Side-chain substitutions in a nanobody against Immunity protein 50

The target is Immunity protein 50 from Actinomycetes.

Target sequence: MLVVLELSDDLLRLEPGQIVYLSPLWSGPDAGTWAITVPLAPFSAADRFDPATFRPGTDGPEIVRTAIRGDFIDLPGSDLSALTNRTFDFPINPHPGYIDASIYLGGGHNPVDITRMEFGSAQSLSINVVLHAVFDFTQEGVEIANRSAVLHANLQFEQLD

Starting nanobody sequence: EVQLVESGGGLVQPGGSLTLSCAASGFTLDDFPMAWYRQAPGKKRELVAGISERGGTRYADSVKGRFTISRDNAKNSVYLQMNSLRAEDTAVYYCAASYFDFDTRKFKYYWGQGTLVTVSS

Every structure and outcome described here is a computed prediction, not a measurement.

1. The first mutant has glutamine in place of the binder's Arg54, which forms a salt bridge with target Asp100, and asparagine in place of Ser98, which hydrogen-bonds to target Arg69. The pair is predicted to diminish binding sharply. No reliable complex emerges, so either lost interaction could be responsible. The starting sequence remains the working design.

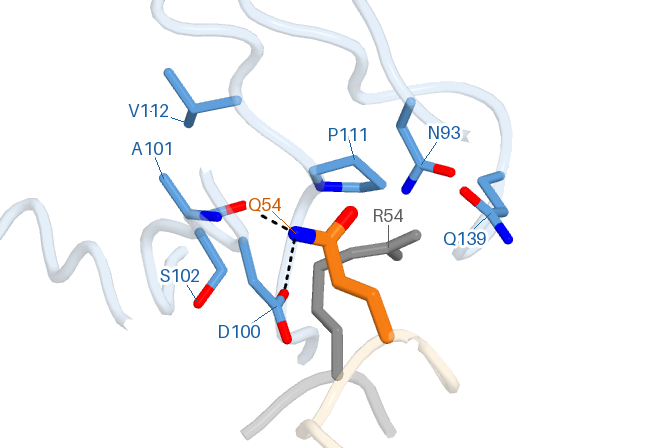
Glutamine in place of Arg54 near target Asp100, Ser102 and Pro111, with the old side chain gray, the new one orange and target residues blue. These views use one predicted model apiece and draw its polar contacts as dashes; a bond that most other predictions lack is treated as absent in the text.

2. Glutamine goes in place of Phe107, which touches target Val20, Ile36 and Thr37, and valine in place of Tyr109, which touches target Leu22 and Leu160. Predicted binding is greatly diminished, and the nanobody's placement becomes uncertain. This largely nonpolar surface probably suits broad rings better than an amide or a short branch.

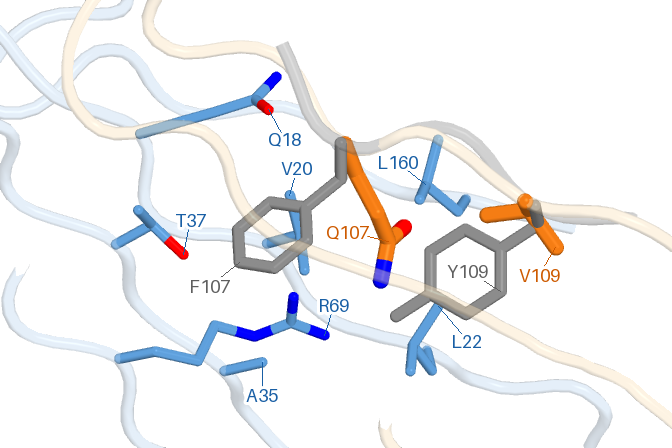
Gln107 and Val109, overlaid on the earlier pose, near target Val20, Leu22 and Leu160.

3. Threonine in place of Ser98, the partner of target Arg69, accompanies histidine in place of Phe100, which rests on target Thr37 and Pro39. These are predicted to diminish binding severely, leaving no dependable structure. Threonine's methyl may crowd its site, or histidine may be too polar against proline.

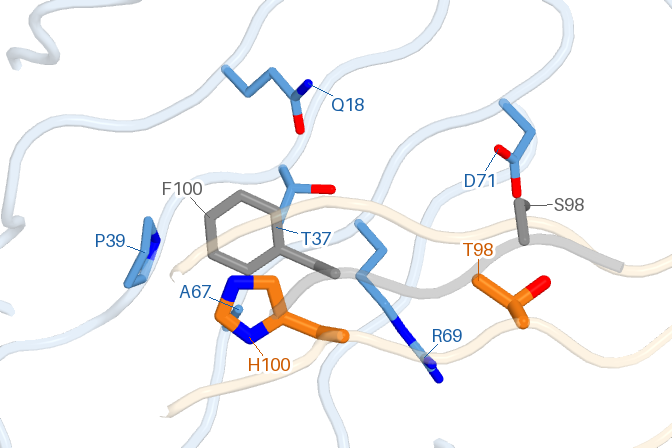
Thr98 and His100 near target Thr37, Pro39 and Arg69.

4. This mutant has leucine in place of Phe102, which covers target Pro39 and Arg65 through Ala67, and glycine in place of Arg105, which pairs with target Glu15. Binding is predicted to diminish greatly. Without a credible complex, the effects of removing the ring and the charge cannot be separated.

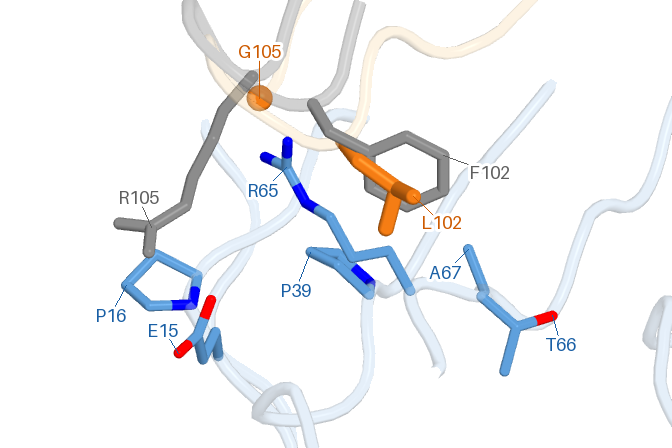
Leu102 and Gly105, overlaid on the earlier pose, near target Glu15, Pro39 and Arg65.

5. Arginine stands in place of Ser52 and threonine in place of Glu53, residues that hydrogen-bond to target Asp100 and Ser102 respectively. The prediction is sharply diminished binding, with no settled arrangement. Although arginine complements aspartate in charge, it may be too long for this site.

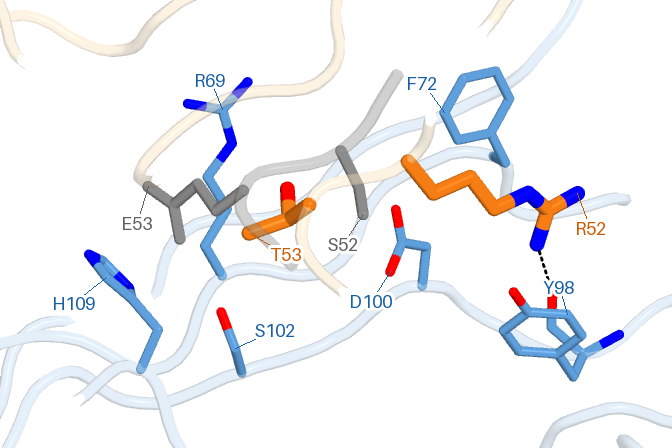
Arg52 and Thr53 near target Asp100, Ser102 and His109.

6. Threonine in place of Ser52, the partner of target Asp100, comes with tyrosine in place of Phe100, which touches target Thr37 and Pro39. Together they are predicted to boost binding, and both enter the working design. Thr52 keeps the hydrogen bond and adds packing against target Phe72 and Asp100, while Tyr100 preserves the ring contacts. The added packing may explain the gain, though neither substitution is tested alone.

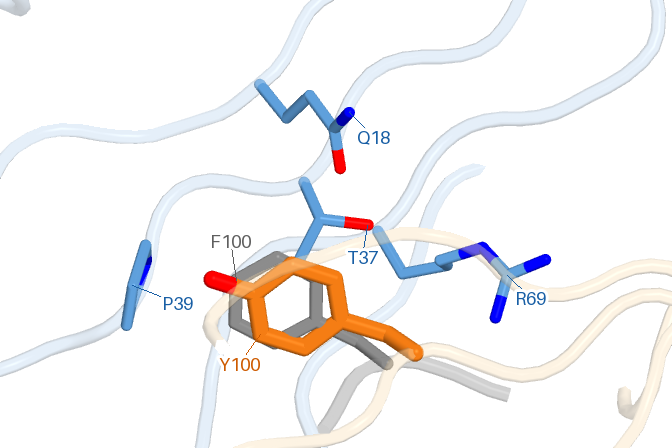
Tyrosine in place of Phe100 near target Thr37 and Pro39.

7. Phenylalanine goes in place of Asp31, which now bonds to target Arg55 and His109, and asparagine in place of Tyr99, which grazes target Arg69. Predicted binding is essentially unchanged, so neither is kept. Phe31 lies against target Tyr104 and His109, perhaps trading polar bonds for comparable packing, while Asn99 stays peripheral.

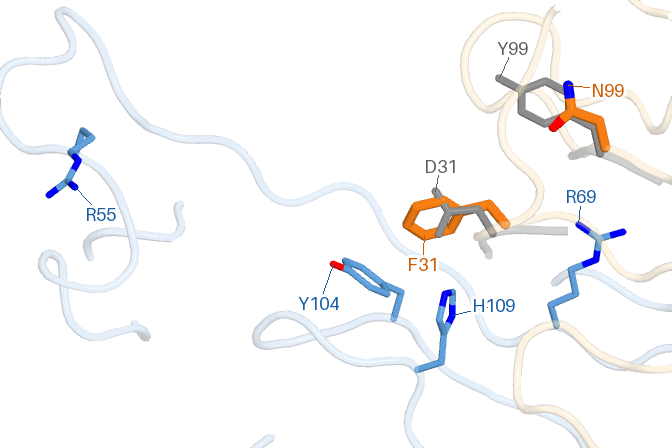
Phe31 and Asn99 near target Arg55, Arg69, Tyr104 and His109.

8. Glutamate in place of Tyr99, at the fringe of target Arg69, joins tyrosine in place of Phe107, which contacts target Gln18, Val20, Ile36 and Thr37. This mutant is predicted to boost binding and becomes the working design. Tyr107 hydrogen-bonds to target Thr37 and the backbone of target Ile36 and Thr37, while Glu99 hardly reaches the target. The new hydroxyl plausibly helps, although glutamate's charge may also contribute.

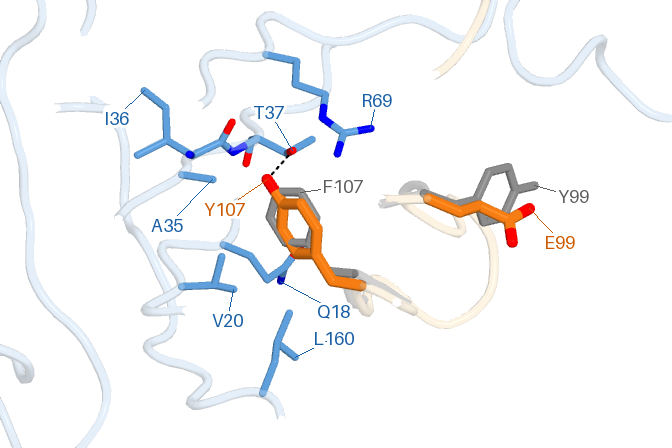
Glu99 and Tyr107 near target Val20, Ile36, Thr37 and Arg69.

9. Valine is put in place of Pro33, which meets target Arg69, Asp71 and Phe72, and leucine in place of Tyr109, which meets target Leu22 and Leu160. Binding is predicted to diminish steeply, and no trustworthy complex forms. Hydrophobicity alone may not replace proline's rigidity or tyrosine's flat face.

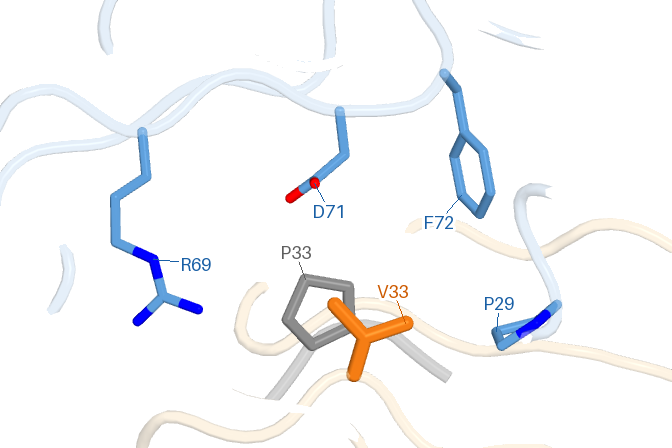
Valine in place of Pro33 near target Arg69, Asp71 and Phe72.

10. Lysine in place of Thr52, which contacts target Phe72 and Asp100, is paired with tyrosine in place of Arg105, which bonds to target Glu15, Pro16 and Gln18. The combination greatly diminishes predicted binding and leaves the interface unresolved. Lysine may overfill position 52, as suspected for arginine, though Tyr105 could share the blame.

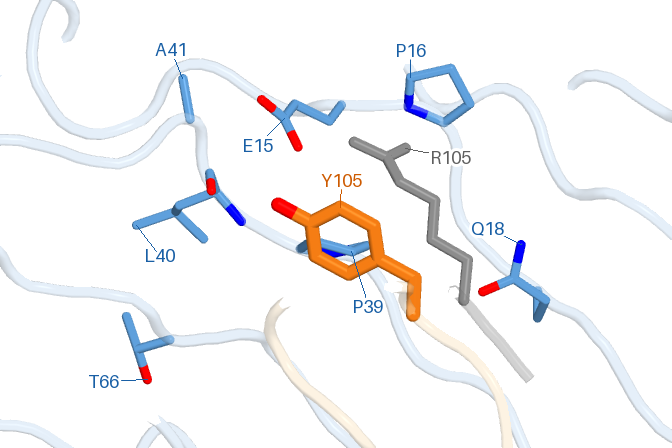
Tyrosine in place of Arg105, overlaid on the earlier pose, near target Glu15, Pro16 and Gln18.

11. Alanine goes in place of Gly50, which just brushes target Phe72, and glutamine in place of Thr52, beside target Phe72 and Asp100. These are predicted to diminish binding heavily, with no convincing placement. Another long residue at 52 fares badly, suggesting limited room, although alanine's methyl could also interfere.

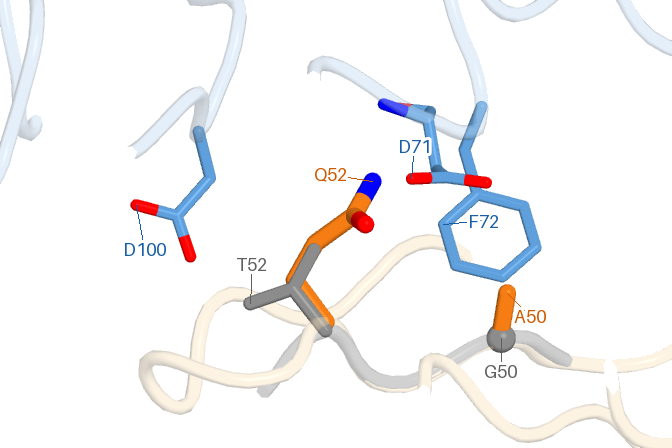
Ala50 and Gln52, overlaid on the earlier pose, near target Phe72 and Asp100.

12. Aspartate appears in place of both Gly56, whose backbone bonds to target Asp100, and Tyr109, which covers target Leu22 and Leu160. Predicted binding diminishes drastically. Asp56 sits against the like charge of target Asp100, and Asp109 finds no stable partner. Repulsion and lost nonpolar packing probably both count.

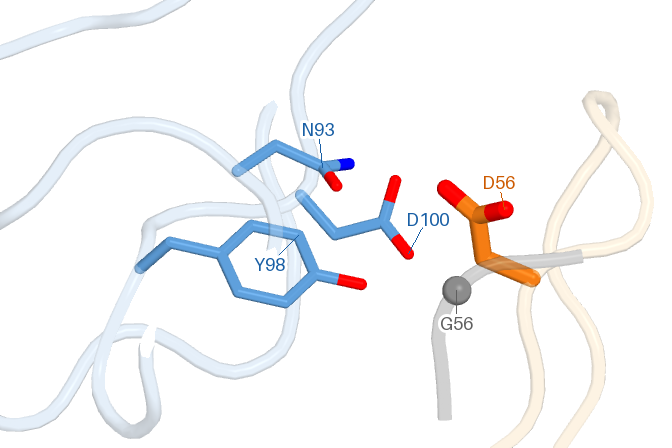
Aspartate in place of Gly56 near target Tyr98 and Asp100.

13. Glutamine in place of Phe102, which lies along target Arg65 through Ala67, accompanies glutamate in place of Arg105, the partner of target Glu15. The mutant is predicted to diminish binding greatly. Both new residues only skim the target, likely because the ring's packing is gone and the reversed charge disfavors approach to target Glu15.

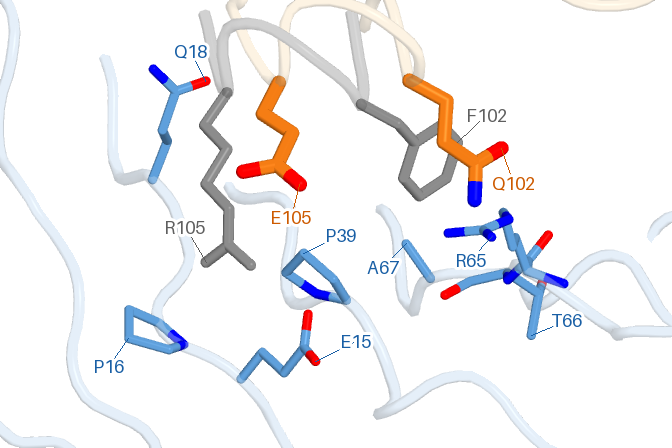
Gln102 and Glu105 near target Glu15, Gln18, Arg65 and Thr66.

14. Leucine goes in place of Glu53, which touches target His109 and lies near target Asp71, and glycine in place of Arg105, which bonds to target Glu15, Pro16 and Gln18. The prediction is a boost in binding, and the working design takes both. Leu53 nestles against target Arg69 and His109, while Gly105 keeps the backbone bond to target Gln18. Relief of repulsion from target Asp71 may drive the gain, and the salt bridge at 105 appears dispensable here.

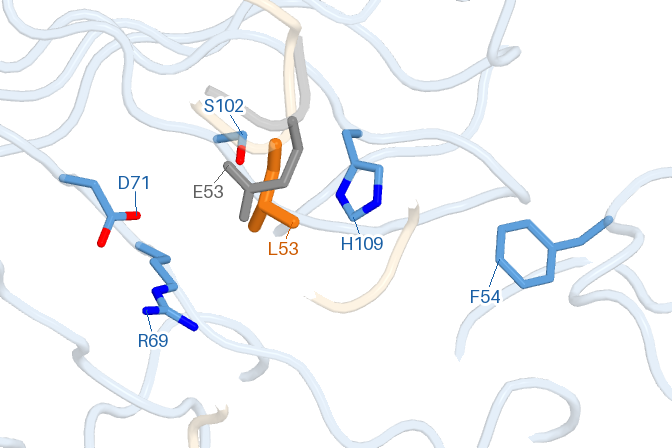
Leucine in place of Glu53 near target Arg69, Asp71 and His109.

15. Histidine in place of Asp30, whose backbone bonds to target His109, joins asparagine in place of Arg54, which now reaches target His109, Gln139 and Glu140. The pair is predicted to diminish binding and is not kept. His30 retains the backbone bond, while Asn54 bonds to target Asp100 and Ala101. These contacts apparently cannot replace arginine's reach and its salt bridge to target Glu140.

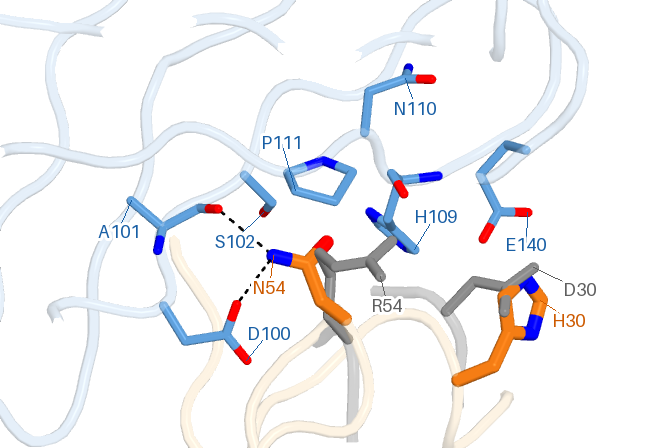
His30 and Asn54 near target Asp100, Ala101, His109 and Glu140.

16. Leucine stands in place of both Phe102, which contacts target Arg65 through Ala67, and Lys108, which has no lasting partner on the target. Predicted binding diminishes. Leu102 holds target Arg65 and Thr66 but loses Ala67, and Leu108 makes no consistent contact. Reduced packing is the likelier cause, though an indirect effect from 108 is possible.

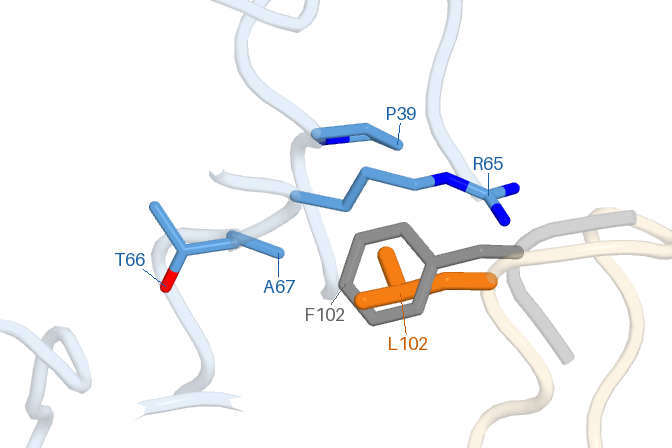
Leucine in place of Phe102 near target Arg65, Thr66 and Ala67.

17. Tryptophan in place of Ser98, which hydrogen-bonds to target Arg69, comes with isoleucine in place of Tyr109, which touches target Leu160. They are predicted to diminish binding severely, giving no reliable complex. Tryptophan probably cannot fit serine's space, and losing the ring at 109 may add to the cost.

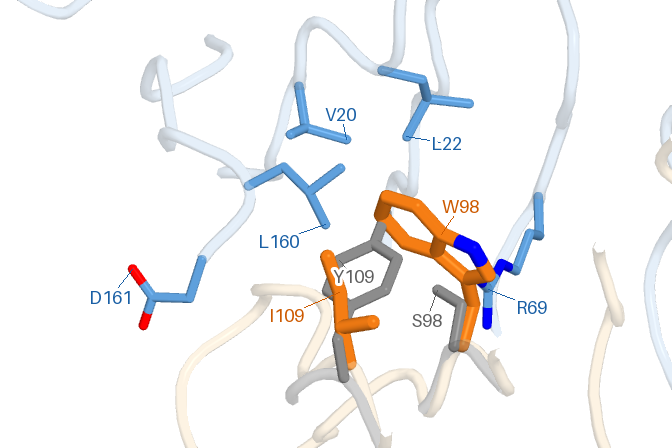
Trp98 and Ile109, overlaid on the earlier pose, near target Arg69 and Leu160.

The best design is mutant 14, whose accumulated substitutions are predicted to boost binding greatly over the start. It carries Thr52, Leu53, Glu99, Tyr100, Gly105 and Tyr107.

Final sequence: EVQLVESGGGLVQPGGSLTLSCAASGFTLDDFPMAWYRQAPGKKRELVAGITLRGGTRYADSVKGRFTISRDNAKNSVYLQMNSLRAEDTAVYYCAASEYDFDTGKYKYYWGQGTLVTVSS

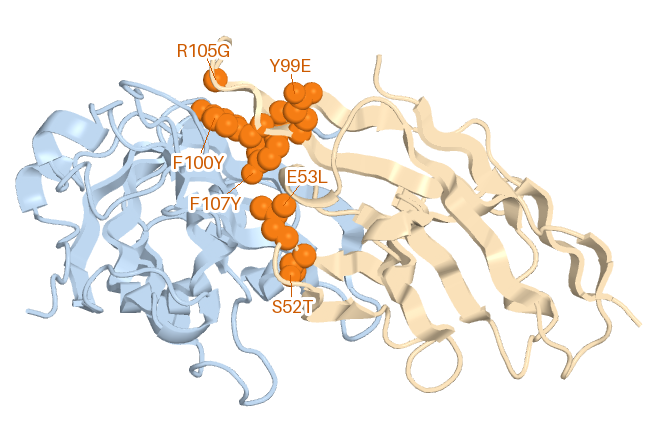
The final complex, with the target pale blue, the binder pale orange and the substituted side chains as orange spheres.

The predictions favor aromatic residues along the binder's third binding loop: Tyr100 on target Thr37 and Pro39, Phe102 along target Arg65 through Ala67, Tyr109 on target Leu160, and Tyr107 covering target Val20 while bonding to target Ile36 and Thr37. They also favor small hydroxyl-bearing residues, with Ser98 at target Arg69 and Thr52 between target Phe72 and Asp100. Nearby, the preferred binder has nonpolar Leu53, a long, positive Arg54 reaching target Glu140, and unchanged Pro33 and Gly56. At 105, a backbone bond to target Gln18 can suffice.

The same predictions argue against long side chains at binder position 52, enlargement at 98, shortening at 54, nonaromatic residues at 102, 107 or 109, and acidic groups near target Glu15, Asp71 or Asp100. Because every mutant pairs two substitutions, each single-position preference remains an inference.